# Side-chain swaps in a minibinder against a TusA family sulfurtransferase

The target is a bacterial sulfurtransferase of the TusA family.

Target sequence: MSKIKFVENIKPDVTTDIVYMMCPMHLLTLEETISQLEEGQILELLTDYDGALEDVPSWCERTGNEFLGLSEGEDYFRFYIRKRCPKSCPFRGQRVTRKETNN

Starting binder sequence: SRRVLKERRLERALRIFKLFRAKYRREVEELGGRDPALRREYQQYVRDFTTNIRKTKEMLRKNRNQ

Every structure and binding change here is a computed prediction, with nothing measured in the lab.

1. What do the binder swaps Phe17Leu and Phe49Arg do to affinity? They lower it sharply, by prediction. In the starting binder, Phe17 rests against the target's Met21 and Met25, and Phe49 against its Pro24, Met25 and Leu28. The variant cannot be placed reliably, but a charged arginine plausibly suits that greasy patch poorly. The starting design remains the parent sequence, the best so far and the basis for the next step.

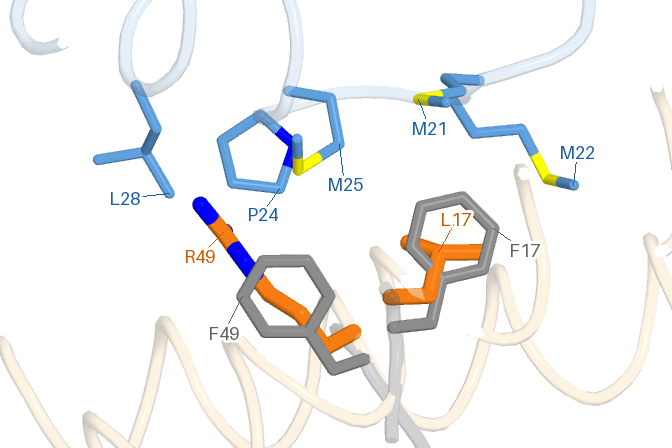
Phe49Arg and Phe17Leu, laid onto the parent's pose near target Met21, Pro24, Met25 and Leu28, with old side chains gray, new ones orange and target residues blue. Throughout, dashed lines are the polar contacts of just the one model drawn; some don't hold up in repeat predictions, and the text doesn't count them.

2. Are Phe17Asn and Lys55Ile worth making? Probably, yes: a large gain in binding is predicted. Asn17 keeps target Met25 but gives up Met21, while Ile55 touches target Met22 as lysine does, perhaps offering it a better nonpolar partner. Elsewhere, binder Lys23 gains a salt bridge to target Glu32 and binder Phe20 reaches target Thr29, though binder Ile16 loses target Met25. The swaps share the credit, and both enter the parent sequence.

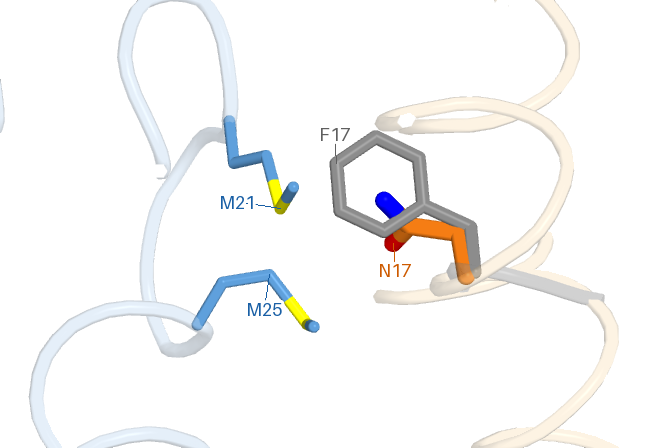
Phe17Asn beside target Met21 and Met25, with the earlier binder laid onto the variant's pose.

3. Do Lys6Arg and Leu38Met weaken binding? Yes, predicted binding falls steeply. Arg6 lies against target Tyr20 just as lysine does, and position 38 has no steady target contact before or after. Binder Lys23 loses its salt bridge to target Glu32, but the contacts do little to explain so large a drop.

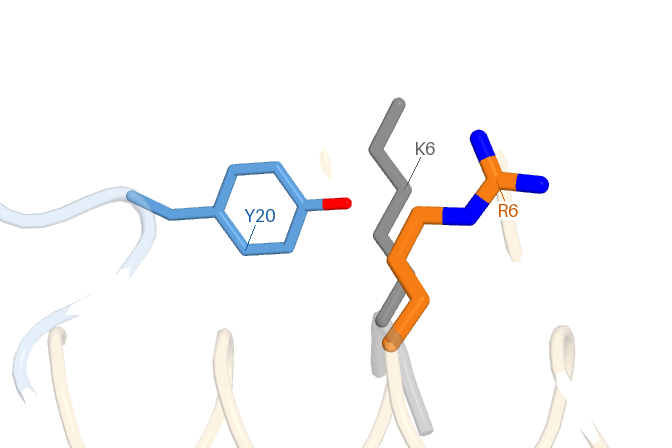
Lys6Arg beside target Tyr20.

4. Are Tyr45Met and Asn52Asp positive, negative or null for affinity? Strongly negative, the prediction says. Met45 keeps target Leu28 but loses Pro24. Asp52 still touches target Met22, yet lacks asparagine's hydrogen bond to the backbone of target Cys23. Aspartate has a similar shape, but it is charged and has no side-chain hydrogen bond donor, which may matter here. Binder Asn17, Lys23 and Tyr24 also lose contacts.

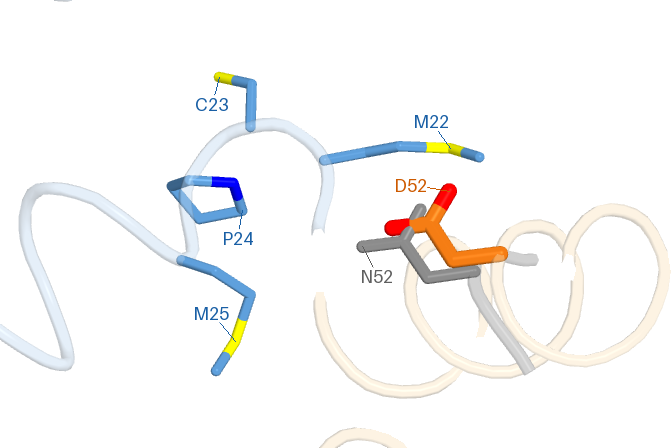
Asn52Asp among target Met22, Cys23, Pro24 and Met25.

5. At a best estimate, do Lys6Ala, Glu41Lys and Asp48Pro strengthen, weaken or preserve binding? They weaken it greatly, by the computed estimate. Position 41 gains a salt bridge to target Glu31, but Ala6 and Pro48 only graze the target's Tyr20 and Pro24, respectively, where the old side chains sit snugly. Proline may also distort the binder's second helix.

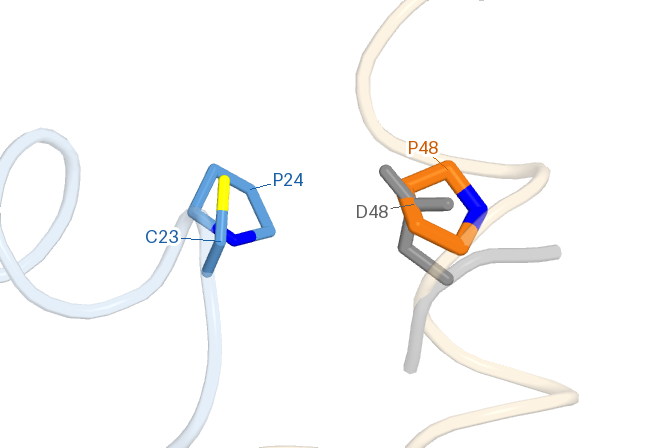
Asp48Pro next to target Cys23 and Pro24.

6. Suppose Lys6His and Tyr45Arg are introduced: what happens to binding? It is expected to weaken severely. In the parent sequence, Lys6 leans on target Tyr20, and Tyr45 covers target Pro24 and Leu28. No trustworthy pose emerges for the variant, though trading an aromatic ring for a charge over those nonpolar residues could be costly.

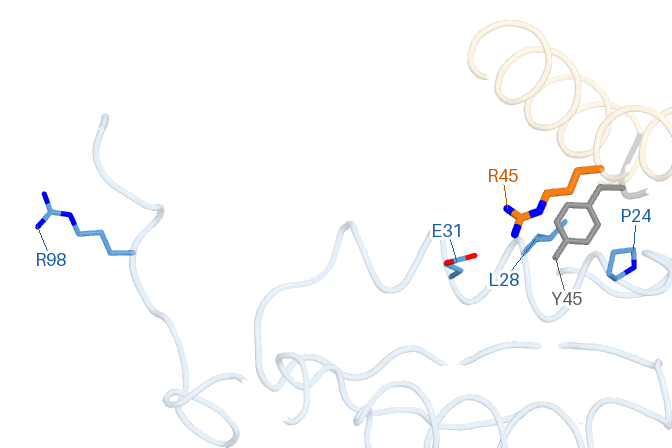
Tyr45Arg with target Pro24, Leu28, Glu31 and Arg98.

7. What do Glu27Asp, Tyr45Phe and Asn52His do to affinity? They lower predicted affinity a great deal. Position 27 has no steady target contact either way. Phe45 fails to keep tyrosine's hold on target Pro24 and Leu28, and His52 stays against target Met22 without the hydrogen bond to Cys23. With binder Asn17, Phe20 and Lys23 also shedding contacts, the disturbance seems to reach both helices.

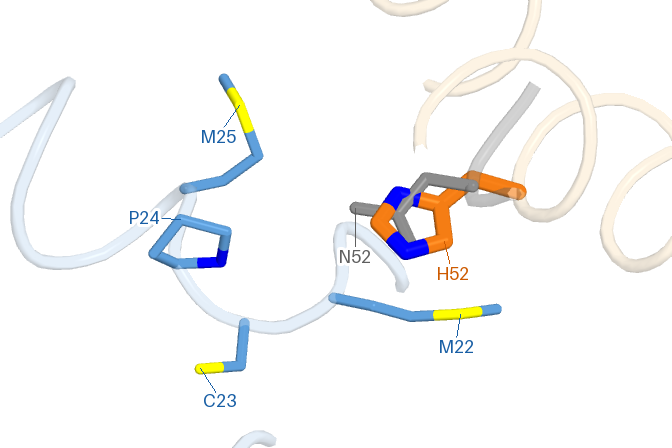
Asn52His near target Met22, Cys23, Pro24 and Met25.

8. Is the combination of Leu10Ala, Tyr42Leu and Asn52Ile worth it? Probably not, as binding is predicted to fall a long way. In the parent sequence, Leu10 meets target Tyr20, Asn52 bonds to target Cys23, and Tyr42 has no steady target partner. The variant's placement is uncertain, but alanine offers less surface than leucine, and isoleucine's side chain cannot hydrogen bond.

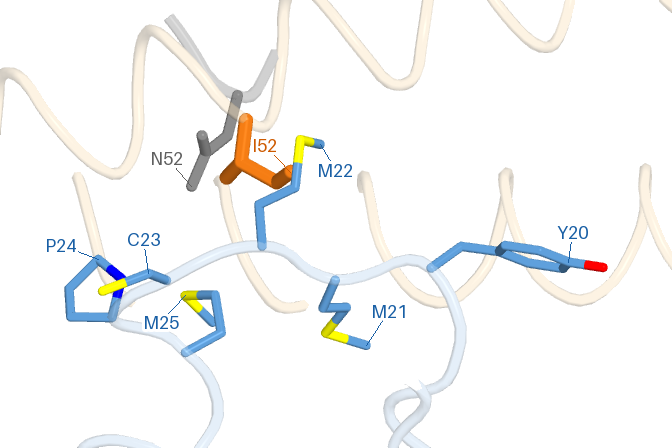
Asn52Ile, laid onto the parent's pose, beside the target stretch from Tyr20 to Met25.

9. Do Arg12Lys and Leu19Arg weaken binding? No, they are predicted to strengthen it. Lys12 preserves arginine's hydrogen bond to the backbone of target Asp17 and its contact with target Met21. Leu19 has no steady partner, whereas Arg19 forms a salt bridge with target Glu32. That may be the useful change, although it is not tested alone and binder Lys23 loses its own bridge to the same residue. Binder Phe20 and Tyr24 also let go of target Thr29 and Leu28, respectively. Both swaps join the parent sequence.

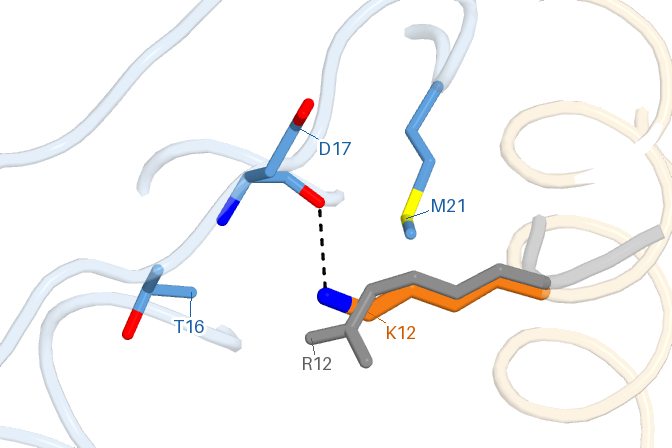
Arg12Lys with target Thr16, Asp17 and Met21.

10. How do Lys6Leu, Lys12Arg and Tyr45Gln rate for affinity: positive, negative or null? Heavily negative in the prediction, with no dependable pose. Arg12 has already made the same target contacts as Lys12 in earlier designs. Suspicion therefore falls more on replacing Lys6, which sits against target Tyr20, and Tyr45, which covers target Pro24 and Leu28.

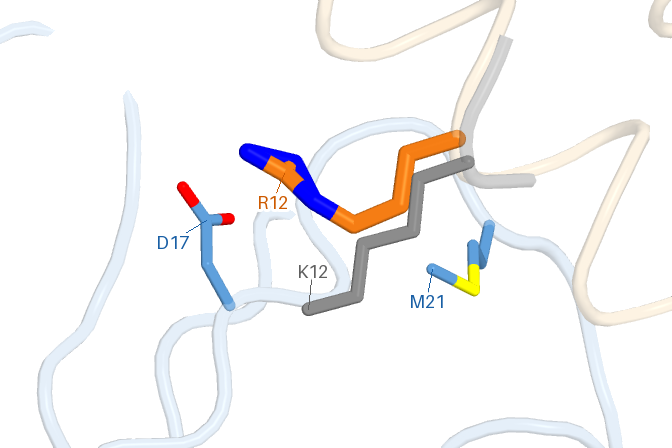
Lys12Arg beside target Asp17 and Met21.

11. Would Lys12Ile, Ala13Met and Phe20Asn strengthen, weaken or preserve binding? They would weaken it drastically, by this prediction. The parent's Lys12 bonds to target Asp17 and, with Ala13, touches target Met21, while Phe20 spans target Met25, Leu28 and Glu32. The new contacts cannot be read reliably. A lost hydrogen bond, crowding at position 13 and the missing ring are all possible causes.

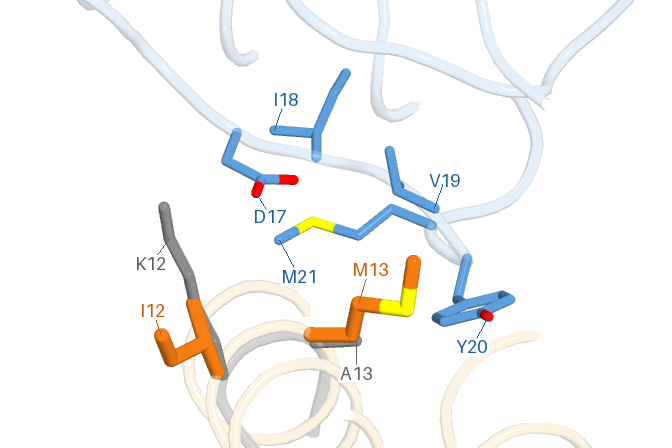
Ala13Met and Lys12Ile, laid onto the parent's pose, along target Asp17 to Met21.

12. If the binder carries Phe20His and Asn52Phe, what becomes of binding? It is predicted to be much weaker, and the complex has no convincing arrangement. Histidine is more polar than the phenylalanine that covers target Met25 and Leu28. Phe52 is bulky and cannot reproduce asparagine's hydrogen bond to target Cys23. Either swap could account for the loss.

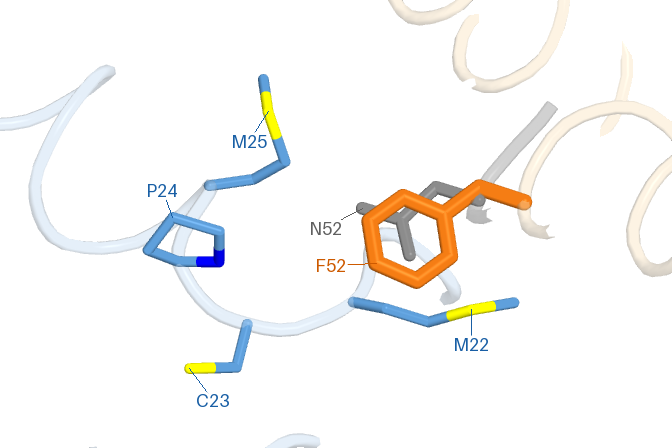
Asn52Phe with target Met22, Cys23, Pro24 and Met25.

13. What effect do Lys6Phe and Phe20Glu have on affinity? They lower computed affinity substantially, leaving the pose in doubt. One swap replaces the lysine lying against target Tyr20. The other puts a negative charge where Phe20 meets the target's nonpolar Met25 and Leu28 and acidic Glu32, probably a poor match for all three.

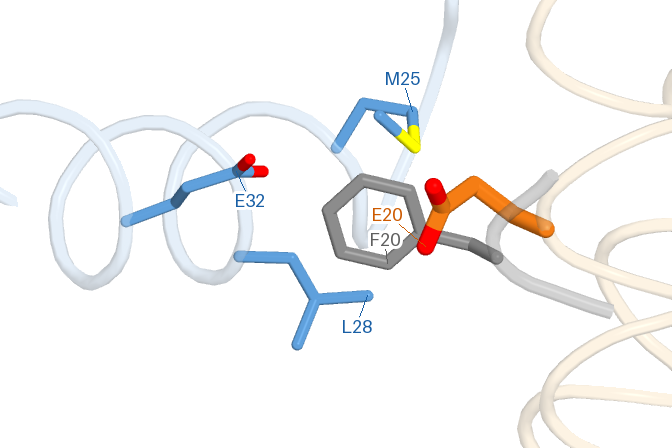
Phe20Glu near target Met25, Leu28 and Glu32.

14. Is it worth bringing in Tyr45Trp and Asn52Leu? Probably not, since a large fall in binding is predicted. Trp45 retains tyrosine's contacts with target Pro24 and Leu28. Leu52 keeps target Met22 but drops the hydrogen bond to Cys23, suggesting that filling this space is not enough. Binder Asp48 and Phe49 also lose target Pro24, and binder Asn17 loses target Met25, so the larger ring may share the blame.

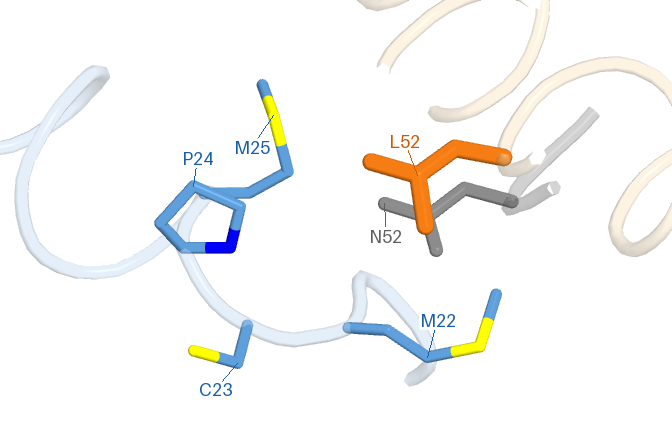
Asn52Leu among target Met22, Cys23, Pro24 and Met25.

15. Do Arg19Glu, Tyr45Leu and Ile55Val weaken binding? Yes, modelled binding declines. Reversing the charge at position 19 removes the salt bridge to target Glu32, and Leu45 only brushes the target's Pro24 and Leu28, which tyrosine covers. Val55 keeps the contact with target Met22. A new salt bridge from binder Arg2 to target Glu74 apparently does not make up the difference.

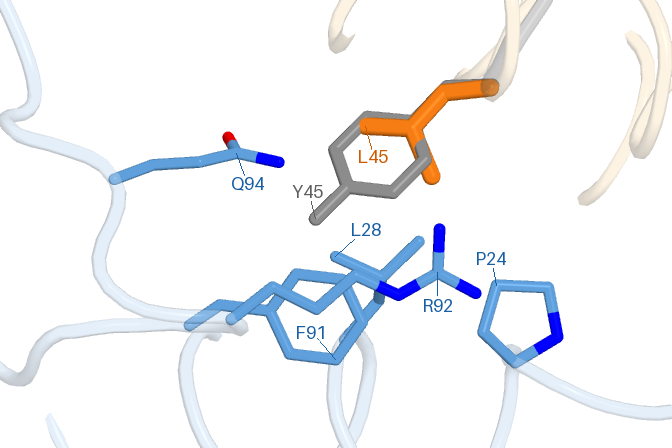
Tyr45Leu near target Pro24, Leu28 and Phe91, with the earlier binder laid onto the variant's pose.

16. Should Arg9Lys, Ile16Glu and Phe49Leu be rated positive, negative or null for affinity? Positive, according to the prediction. Lys9 keeps the salt bridge to target Asp17 and the contacts with Val19 and Tyr20. Glu16 settles against target Met21, which isoleucine hardly reaches, although its charge sits close to the like charge of target Glu32. Leu49 gives up target Pro24 but still covers Met25 and Leu28, and binder Tyr24 regains target Leu28. The contacts do not single out a cause, and all three swaps enter the parent sequence.

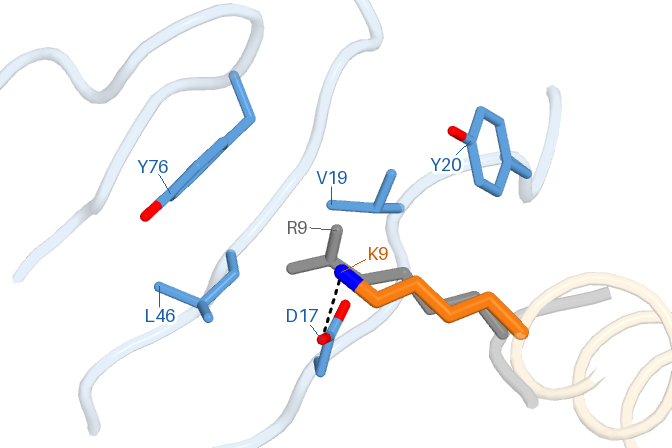
Arg9Lys with nearby target residues, including Asp17, Val19 and Tyr20.

17. What is the best estimate for Lys6Leu and Arg19Asn: stronger, weaker or unchanged binding? Far weaker, as computed. Leu6 loses target Tyr20, and the short, neutral Asn19 loses the salt bridge to target Glu32. The pose also shifts, separating binder Leu10 from target Tyr20 and breaking the hydrogen bond from binder Lys12 to target Asp17. The replaced side chains may help hold the first helix in place.

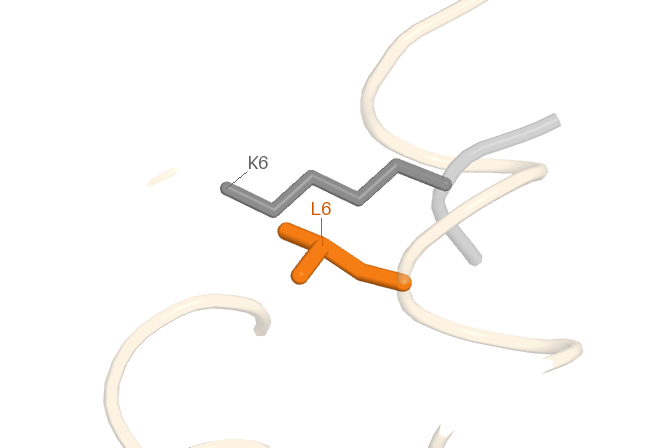
Lys6Leu, with the earlier binder laid onto the variant's pose and no target residue near enough to draw.

18. Suppose Glu41Asn and Leu49Lys go in: how does binding respond? It is expected to weaken markedly. Position 41 has no steady target contact in either form. Lys49 keeps leucine's contact with target Met25 but loses Leu28. Together with the arginine in step 1, this suggests that a positive charge is unwelcome on this nonpolar surface.

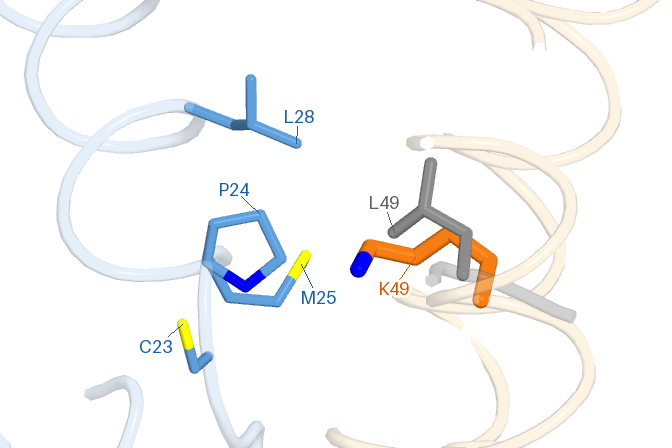
Leu49Lys beside target Cys23, Pro24, Met25 and Leu28.

19. What do Lys6Trp and Asn52Ile do to affinity? They lower it considerably in the prediction. Trp6 still meets target Tyr20 and Ile52 still meets target Met22, but the hydrogen bond to target Cys23 is gone. Binder Leu10 and Ala13 lose the target's Tyr20 and Met21, respectively, perhaps displaced by the bulky tryptophan. Binder Lys23 regains its salt bridge to target Glu32, seemingly to little benefit.

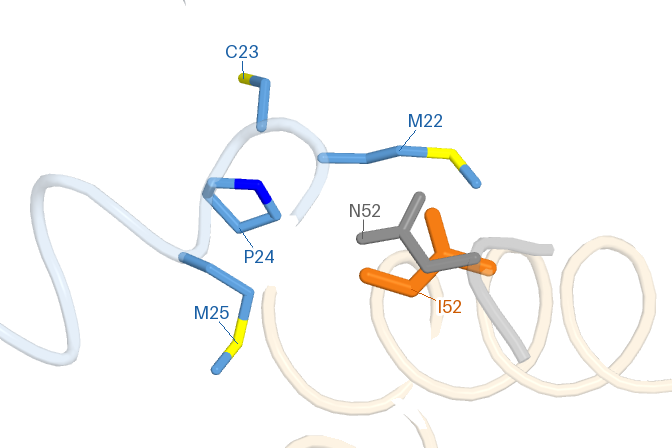
Asn52Ile next to target Met22, Cys23, Pro24 and Met25.

The best design overall comes from step 16 and is predicted to bind far better than the start. It carries Arg9Lys, Arg12Lys, Ile16Glu, Phe17Asn, Leu19Arg, Phe49Leu and Lys55Ile.

Final binder sequence: SRRVLKERKLEKALRENKRFRAKYRREVEELGGRDPALRREYQQYVRDLTTNIRITKEMLRKNRNQ

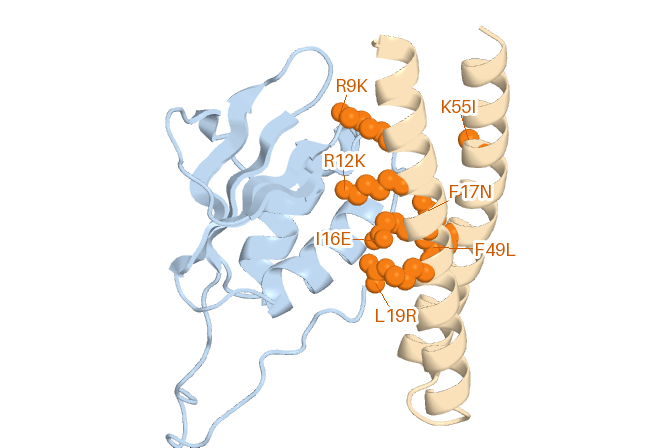
The whole final complex, with the target pale blue, the binder pale orange and side chains that differ from the start shown as orange spheres.

So what does this target want from a binder? Since every step combines swaps, preferences at single positions are inferences. The predictions favor nonpolar cover for the target's Pro24, Met25 and Leu28, supplied by binder Phe20, Tyr45 and leucine or phenylalanine at 49. Next to that patch, they favor binder Asn52, which hydrogen bonds to the backbone of target Cys23, and binder Ile55 against target Met22.

Along the binder's first helix, they favor Lys6 and Leu10 against target Tyr20, a small Ala13 against target Met21, and positive side chains at 9, 12 and 19. Those three reach the target's Asp17 side chain, Asp17 backbone and Glu32, respectively. Polar residues are accommodated at binder positions 16 and 17, even beside the target's methionines.

The predictions argue against a positive charge at binder position 49, a polar or acidic residue at 20, proline at 48 and losing the arginine at 19. They also favor leaving binder Lys6, Tyr45 and Asn52 alone: every variant that replaces one of them ranks lower, even when the new side chain is a close chemical relative.